# Side-chain changes in a minibinder against a hemerythrin-like protein

A phenylalanine ends the chain of the target, a hemerythrin-like domain-containing protein from Cutaneotrichosporon. It belongs to a short terminal loop in an otherwise helical site. The binder was a 68-residue minibinder with two helices.

Target sequence: MTTIPKSAAASAAAAARLEHQWLAPSRGMAAFHASFKHAFETNYALADGSFHMHGMTLPAFLQRARGVARSLDAHHRIEEAHIFPYLHKHPSFRPSSDHVQSHRIIHDGLERYNAYLDKASRDPASYNAREFRAVMDSFRKPLYDHLDQEVRDLEPESLRAAGVTLDEVRMLPF

Starting binder: MSEEEEKEKNYKIAKQLFQSFGMIIDILKDLKKTGEFDPVEIMFLASYFRRFAERLRDFYEDLAELAR

Computed backbone of the complex, before any changes:
């Protein structure tokens, strides 16, 4: 029943579980971000009219494209309200001003994105793939850089360097 | 590790599990406020429930180890 001294196999299993727990925040965040990147790139690829080959009308494509902006806004709202305040108990965890600046740049880009979608919805004949892609290109790099930096900030080495404990890691919803 | 220390560790994990669940509930409330559940928001929901299930499994594994 109970092992009084731990075997080498049990010690290895315990170490593997700890490593898995330390990796959960960065892996969970990376999975969310891969989903956002995929959706953004899919809309970019379909913008040339190939959405018709997937059974979408232009209005349906434009509605799908709005979903990316809503989802990114919701993601950033959740981070600012529920995730990062918990981690900002550690002053050396990446400064909140860096996150806010990145979120603002991305939000401004998403406003241009939504404004273009609104224009195309009101006047479908005005839809132009080159124009829509130019809007996406105008903030794609800061978006991707920000998404990648958040994953790095949650990696075990970064969390430990900031003084985040395993107990705190276990509380996170990743 | 003493048996007493292991029990304390398991109680901490249980508290963390309930705190995580509380955070998931708060996130769900925020998502519900928008009234929009597009496919990506549904993926958020599913991911938080999957994480909770993994934490619940970790909790039971820790309790089973203590009982052995």
């Amino acid at each position: 029943m109970t092992t009084i001294p731990k075997s080498a196999a049990a010690s290895a299993a315990a170490a593997a579980r700890l490593e898995h727990q330390w990796l959960a925040p960065s892996r969970g965040m990376a999975a969310f971000h891969a989903s956002f990147k995929h959706a953004f790139e899919t809309n970019y690829a379909l913008a040339d009219g190939s959405f018709h080959m997937h059974g979408m009308t232009l209005p349906a494509f434009l509605q799908r494209a709005r979903g990316v902006a809503r989802s990114l806004d919701a993601h950033h709202r959740i981070e600012e309200a529920h995730i990062f305040p918990y981690l900002h108990k550690h002053p050396s965890f990446r400064p909140s001003s860096d996150h806010v600046q990145s979120h603002r740049i991305i939000h401004d880009g998403l406003e241009r994105y939504n404004a273009y979608l609104d224009k195309a919805s009101r006047d479908p004949a005005s839809y132009n793939a080159r124009e829509f892609r130019a809007v996406m290109d105008s903030f794609r790099k800061p978006l991707y850089d920000h998404l990648d930096q958040e994953v790095r900030d949650l990696e075990p080495e970064s969390l430990r360097a900031a003084g985040v404990t395993l107990d705190e890691v276990r509380m996170l919803p990743f | 590790m003493s048996e007493e220390e292991e029990k304390e560790k398991n109680y901490k994990i249980a508290k963390q599990l309930f705190q995580s669940f509380g955070m998931i509930i708060d996130i769900l409330k925020d998502l519900k406020k928008t009234g929009e559940f597009d496919p990506v928001e549904i993926m958020f929901l599913a991911s938080y429930f999957r994480r909770f299930a993994e934490r619940l499994r970790d909790f039971y594994e820790d309790l089973a180890e203590l009982a052995r």

All structures and binding outcomes described here were computed, and none was measured.

## Design 1: Q16W + D26S

Q16W + D26S made little difference to predicted binding. The changes put a large aromatic ring on helix 1 and removed a negative charge, but neither this variant nor the starting binder could be placed reliably on the target. The starting binder remained the running best.

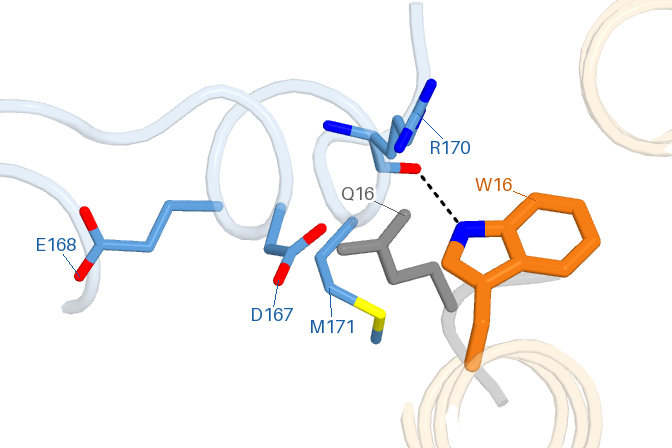
Q16W is shown with target D167, E168, R170 and M171, with the old side chain in gray, the new one in orange and target residues in blue. Here and below, any dashes link polar atoms that lie close in one sampled model; only those that persist from model to model count as bonds in the text.

## Design 2: R55N + R68S

The model suggested that R55N + R68S left affinity about where it was. Removing positive charges from helix 2 and the binder's tail produced no well-defined complex, and neither change was kept.

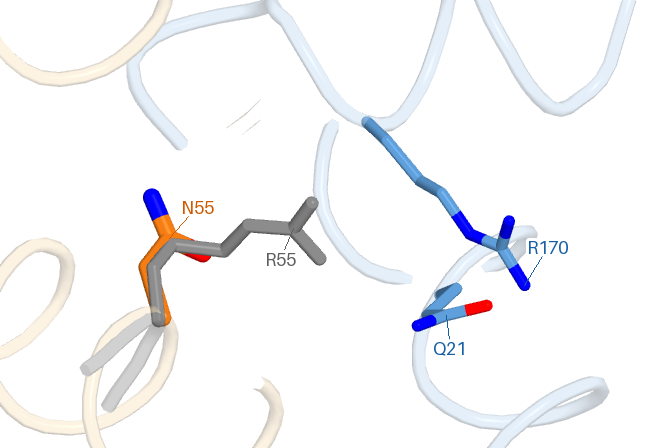
R55N is shown with target Q21 and R170.

## Design 3: R55E + E61D

The R55E + E61D variant was predicted to bind worse. It reversed one charge on helix 2 and shortened an acidic side chain there. With its placement uncertain, no contacts explained the decline, and the pair was dropped.

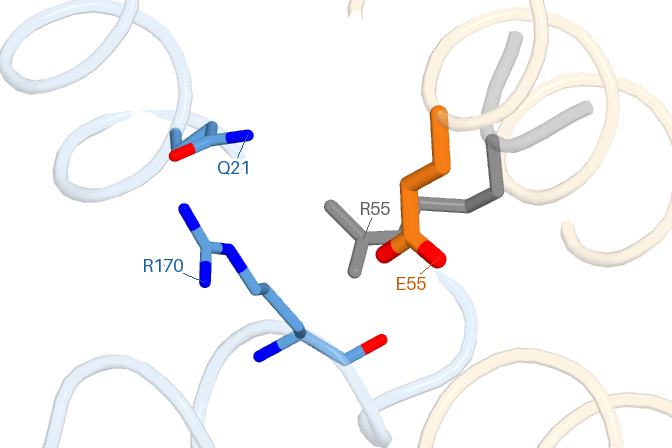
R55E is shown with target Q21 and R170.

## Design 4: E36Y + D38M

Modeling suggested that, with E36Y + D38M, the binder lost affinity. Two acids in the loop between its helices became larger, uncharged residues. Again there was no dependable interface to interpret, and the starting binder stood.

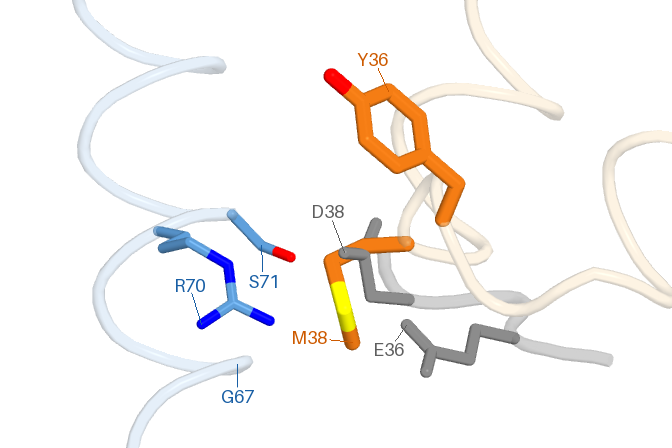
E36Y + D38M is shown with target G67, R70 and S71, with the old binder laid onto the new pose.

## Design 5: I27L + F44H

I27L + F44H was a predicted gain for binding. The previously unplaced binder now adopted a defined position. On helix 1, L27 rested against target I78. On helix 2, H44 touched target F32 and I78 and hydrogen-bonded to target H75.

Histidine offers polar ring atoms that phenylalanine lacks, which may suit this partly polar patch, although the two changes were not separated. Both were carried forward.

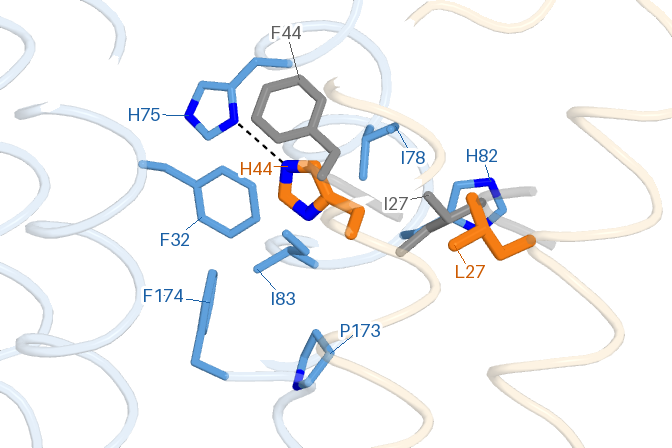
I27L + F44H is shown with target F32, H75, I78, H82, I83, P173 and F174.

## Design 6: L27R + E41Y

For this binder, L27R + E41Y was expected to hinder binding. Binder L27 and E41, on different helices, had both leaned on target I78, and E41 also met target A74. The variant had no reliable placement and was discarded. A charge beside I78, or a bulky ring at binder position 41, may have disrupted that packing.

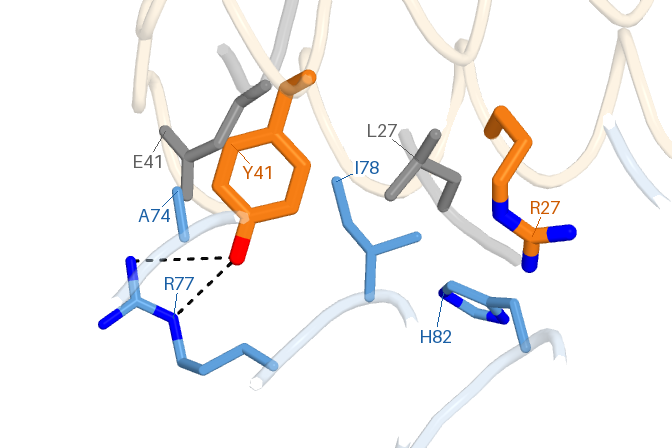
L27R + E41Y is shown with target A74, R77, I78 and H82.

## Design 7: D30Q + E41M

In short, D30Q + E41M was predicted to worsen binding. Binder D30, on helix 1, had touched and hydrogen-bonded to target H82, while binder E41 lay against target A74 and I78. Without these acids the complex became uncertain, suggesting that at least one suited this stretch of the target, which includes the basic R77. Both acids stayed.

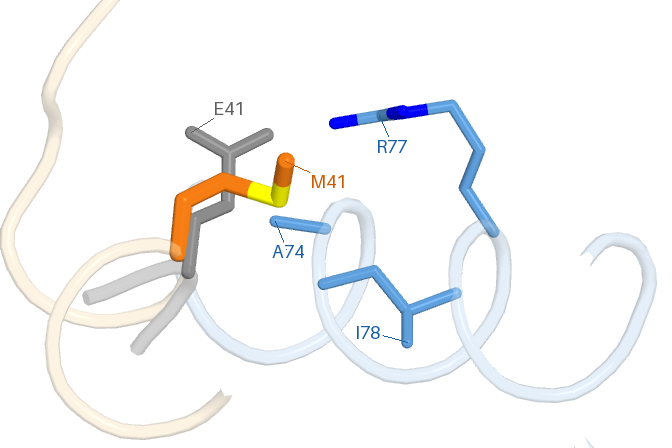
E41M is shown with target A74, R77 and I78, with the variant laid onto the earlier design's pose.

## Design 8: D26N + H44Y

The model suggested that D26N + H44Y left affinity far higher than before. Binder position 26 only grazed target H82, before and after. Binder Y44 preserved the histidine's contacts, including the hydrogen bond to target H75, and added packing against target H75, I83, P173 and F174. Elsewhere, binder S47 came to rest on target P173 as binder R51 left it.

Tyrosine's longer reach and hydroxyl plausibly let it fill the hydrophobic space between the target's helices and terminal loop while satisfying H75. That made H44Y the likelier contributor, though it was not tested alone. Both changes entered the running best.

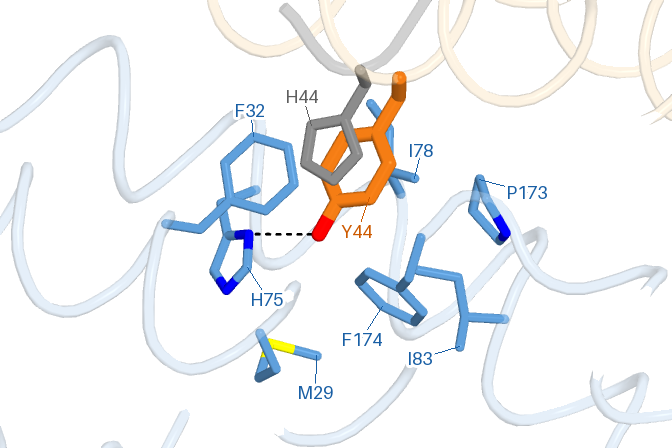
H44Y is shown with target M29, F32, H75, I78, I83, P173 and F174.

## Design 9: Q16F + V40Y

The Q16F + V40Y variant was predicted to bind far worse. Binder Q16 had hydrogen-bonded to target D167 and touched M171, while V40, early in binder helix 2, fitted against target F36, S71 and H75. The variant could not be placed with confidence and was dropped. Crowding at position 40, loss of the polar group at 16, or both could have been responsible.

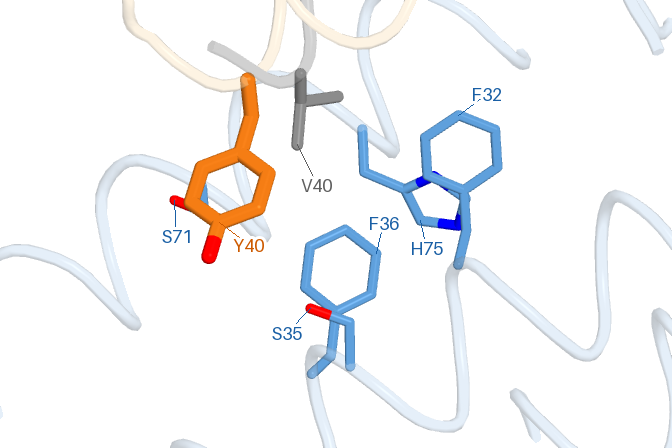
V40Y is shown with target F32, S35, F36, S71 and H75.

## Design 10: Y48W + R55N

Modeling suggested that, with Y48W + R55N on helix 2, the binder lost affinity. Binder Y48 had packed only against target P173, whereas W48 also reached I78, H82, I83 and the M171 backbone. Binder N55 bonded to the target backbone at R170, replacing arginine's contacts with target D167 and M171.

Meanwhile, binder S47 and R51 lost hydrogen bonds to the target backbone at P173 and V169. The larger ring may have gained contacts at its neighbors' expense, but R55N could also have been the cause. Neither was kept.

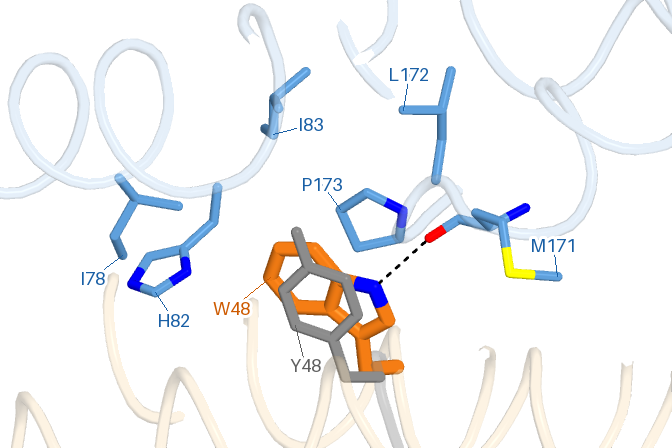
Y48W is shown with target I78, H82, I83, M171, L172 and P173.

## Design 11: D38R + R55E

D38R + R55E was a large predicted loss for binding. Binder D38 had formed a salt bridge with target R70 and a hydrogen bond with S71, and binder R55 had bonded to the backbone of target D167. The reversals plausibly set like charges against R70 and D167. No defined complex remained, and the running best was unchanged.

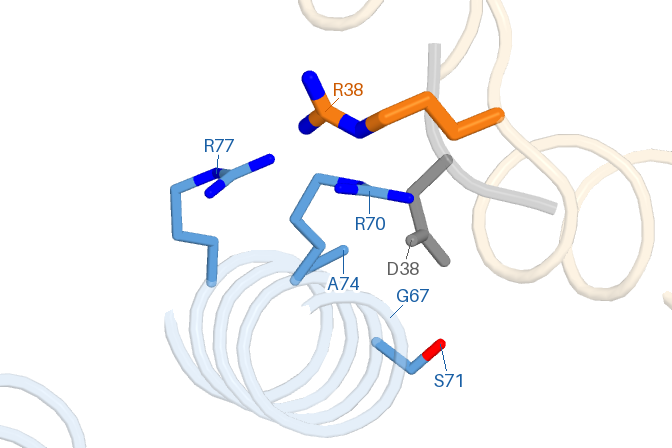
D38R is shown with target G67, R70, S71, A74 and R77.

## Design 12: M23L + Y48L

For this binder, M23L + Y48L was expected to hinder binding severely. On helix 1, L23 kept methionine's contact with target M171 but lost target Y86. Binder L48 still met target P173, yet binder L27 no longer packed against target I78, and binder S47 lost its bond to the target backbone. The shorter, branched leucines may have filled the interface less well. Both were rejected.

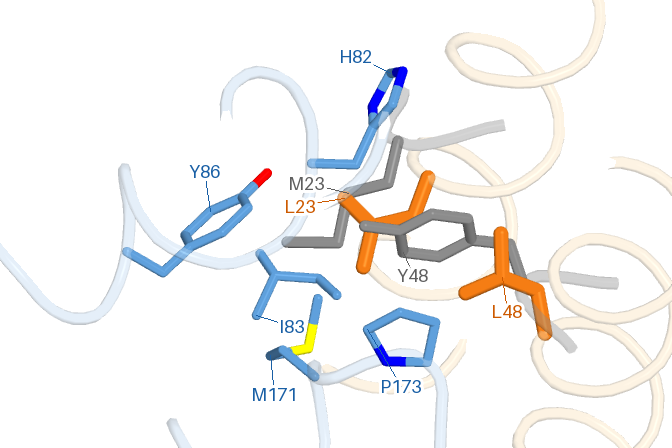
M23L + Y48L is shown with target H82, I83, Y86, M171 and P173.

## Design 13: D38E

D38E was predicted to improve binding. The longer loop residue retained the salt bridge to target R70 and packing against R70 and A74, while giving up target S71. Binder V40 gained contact with target F32, and binder R55 with target R170, although binder Q16 and S47 lost some contacts.

The extra methylene may have let the helices settle differently while preserving the charge pair. E38 joined the running best.

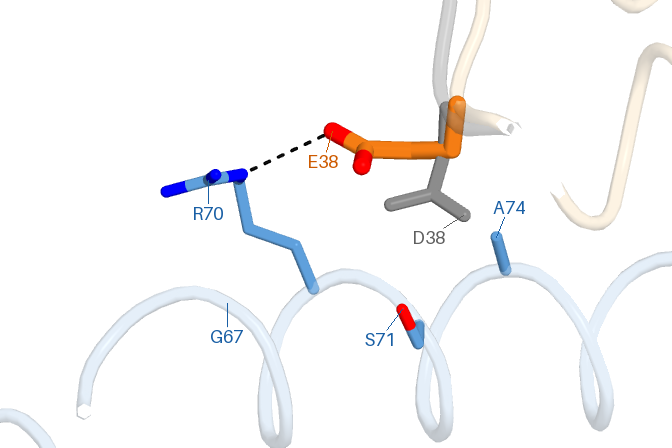
D38E is shown with target G67, R70, S71 and A74.

## Design 14: Q16F

The model suggested that Q16F alone left affinity far lower than before. The ring lay against target R170 and M171 but could not replace glutamine's hydrogen bond to target D167. Binder K12 also lost its salt bridge to D167, and binder R51 its bonds to the target backbone at V169 and R170.

Nonpolar contact apparently did not compensate for this polar network, and Q16 stayed. Tryptophan had seemed harmless here in design 1, but that binder had no defined interface to lose.

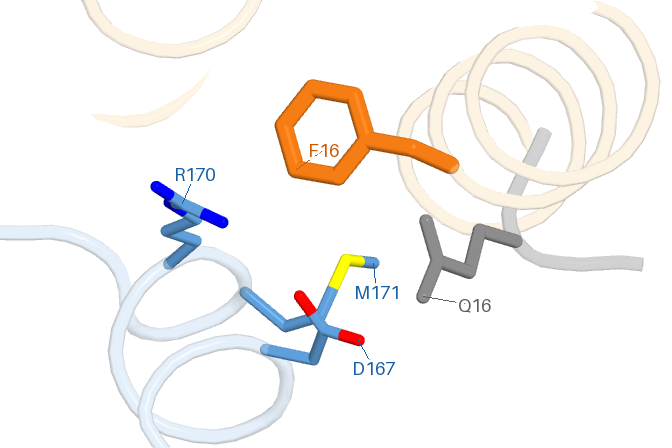
Q16F is shown with target D167, R170 and M171.

## Design 15: R50L + D58N

The R50L + D58N variant was predicted to bind far worse. On helix 2, R50 had hydrogen-bonded to the backbone of target F174, and D58 had formed a salt bridge with target R170. Neither replacement held a consistent target contact, probably because leucine's side chain cannot hydrogen-bond and asparagine carries no charge. Their separate costs were unresolved, and both were dropped.

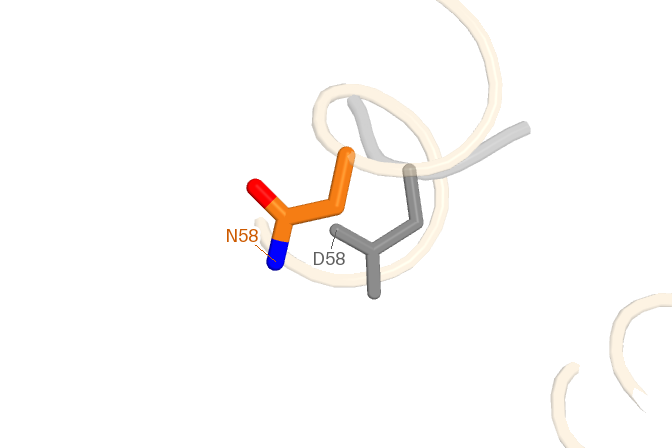
D58N is shown with the old binder laid onto the new pose and no target residue close enough to draw.

## Design 16: S47G

Modeling suggested that, with S47G, the binder roughly retained its affinity. Serine on helix 2 had rested against target P173, which glycine scarcely reached, while binder R51 gained contact with target M171. The serine side chain therefore seemed to contribute little. The change was not adopted.

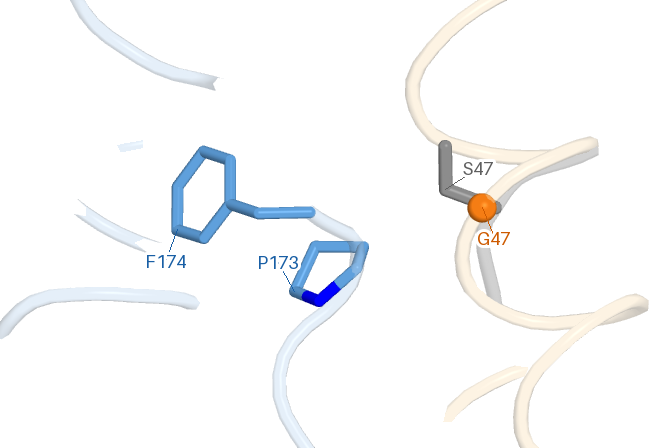
S47G is shown with target P173 and F174.

## D26N + I27L + D38E + F44Y

Design 13 was the best overall, with a confidently modeled interface and far better predicted binding than the starting binder.

Final binder: MSEEEEKEKNYKIAKQLFQSFGMIINLLKDLKKTGEFEPVEIMYLASYFRRFAERLRDFYEDLAELAR

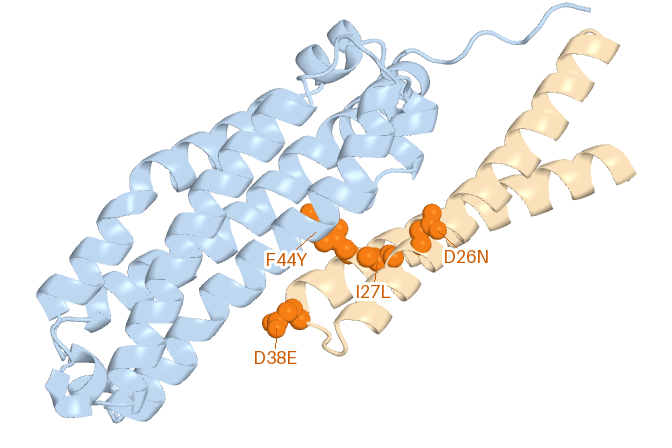
The final complex is shown with the target in pale blue, the binder in pale orange and side chains that differ from the start as orange spheres.

The predictions favored an interface centered on binder position 44, with a tyrosine that hydrogen-bonded to target H75 while packing among F32, I78, I83, P173 and F174. Around it, they favored leucine at binder position 27 against target I78, methionine at 23 spanning target Y86 and M171, a compact valine at 40 and tyrosine at 48. These preferences all rested on paired changes.

At the edges, the predictions favored matched polar groups. Binder acids E38, E41 and D58 faced target R70, R77 and R170, respectively, with glutamate preferred to aspartate at 38. Binder D30 met target H82, binder K12 and Q16 engaged target D167, and binder R50, R51 and R55 held the backbone near the target's C terminus.

The predictions argued against phenylalanine at binder position 16 and, less directly, against stripping or reversing the interfacial charges, placing a charge at 27, enlarging 40 or resizing 48.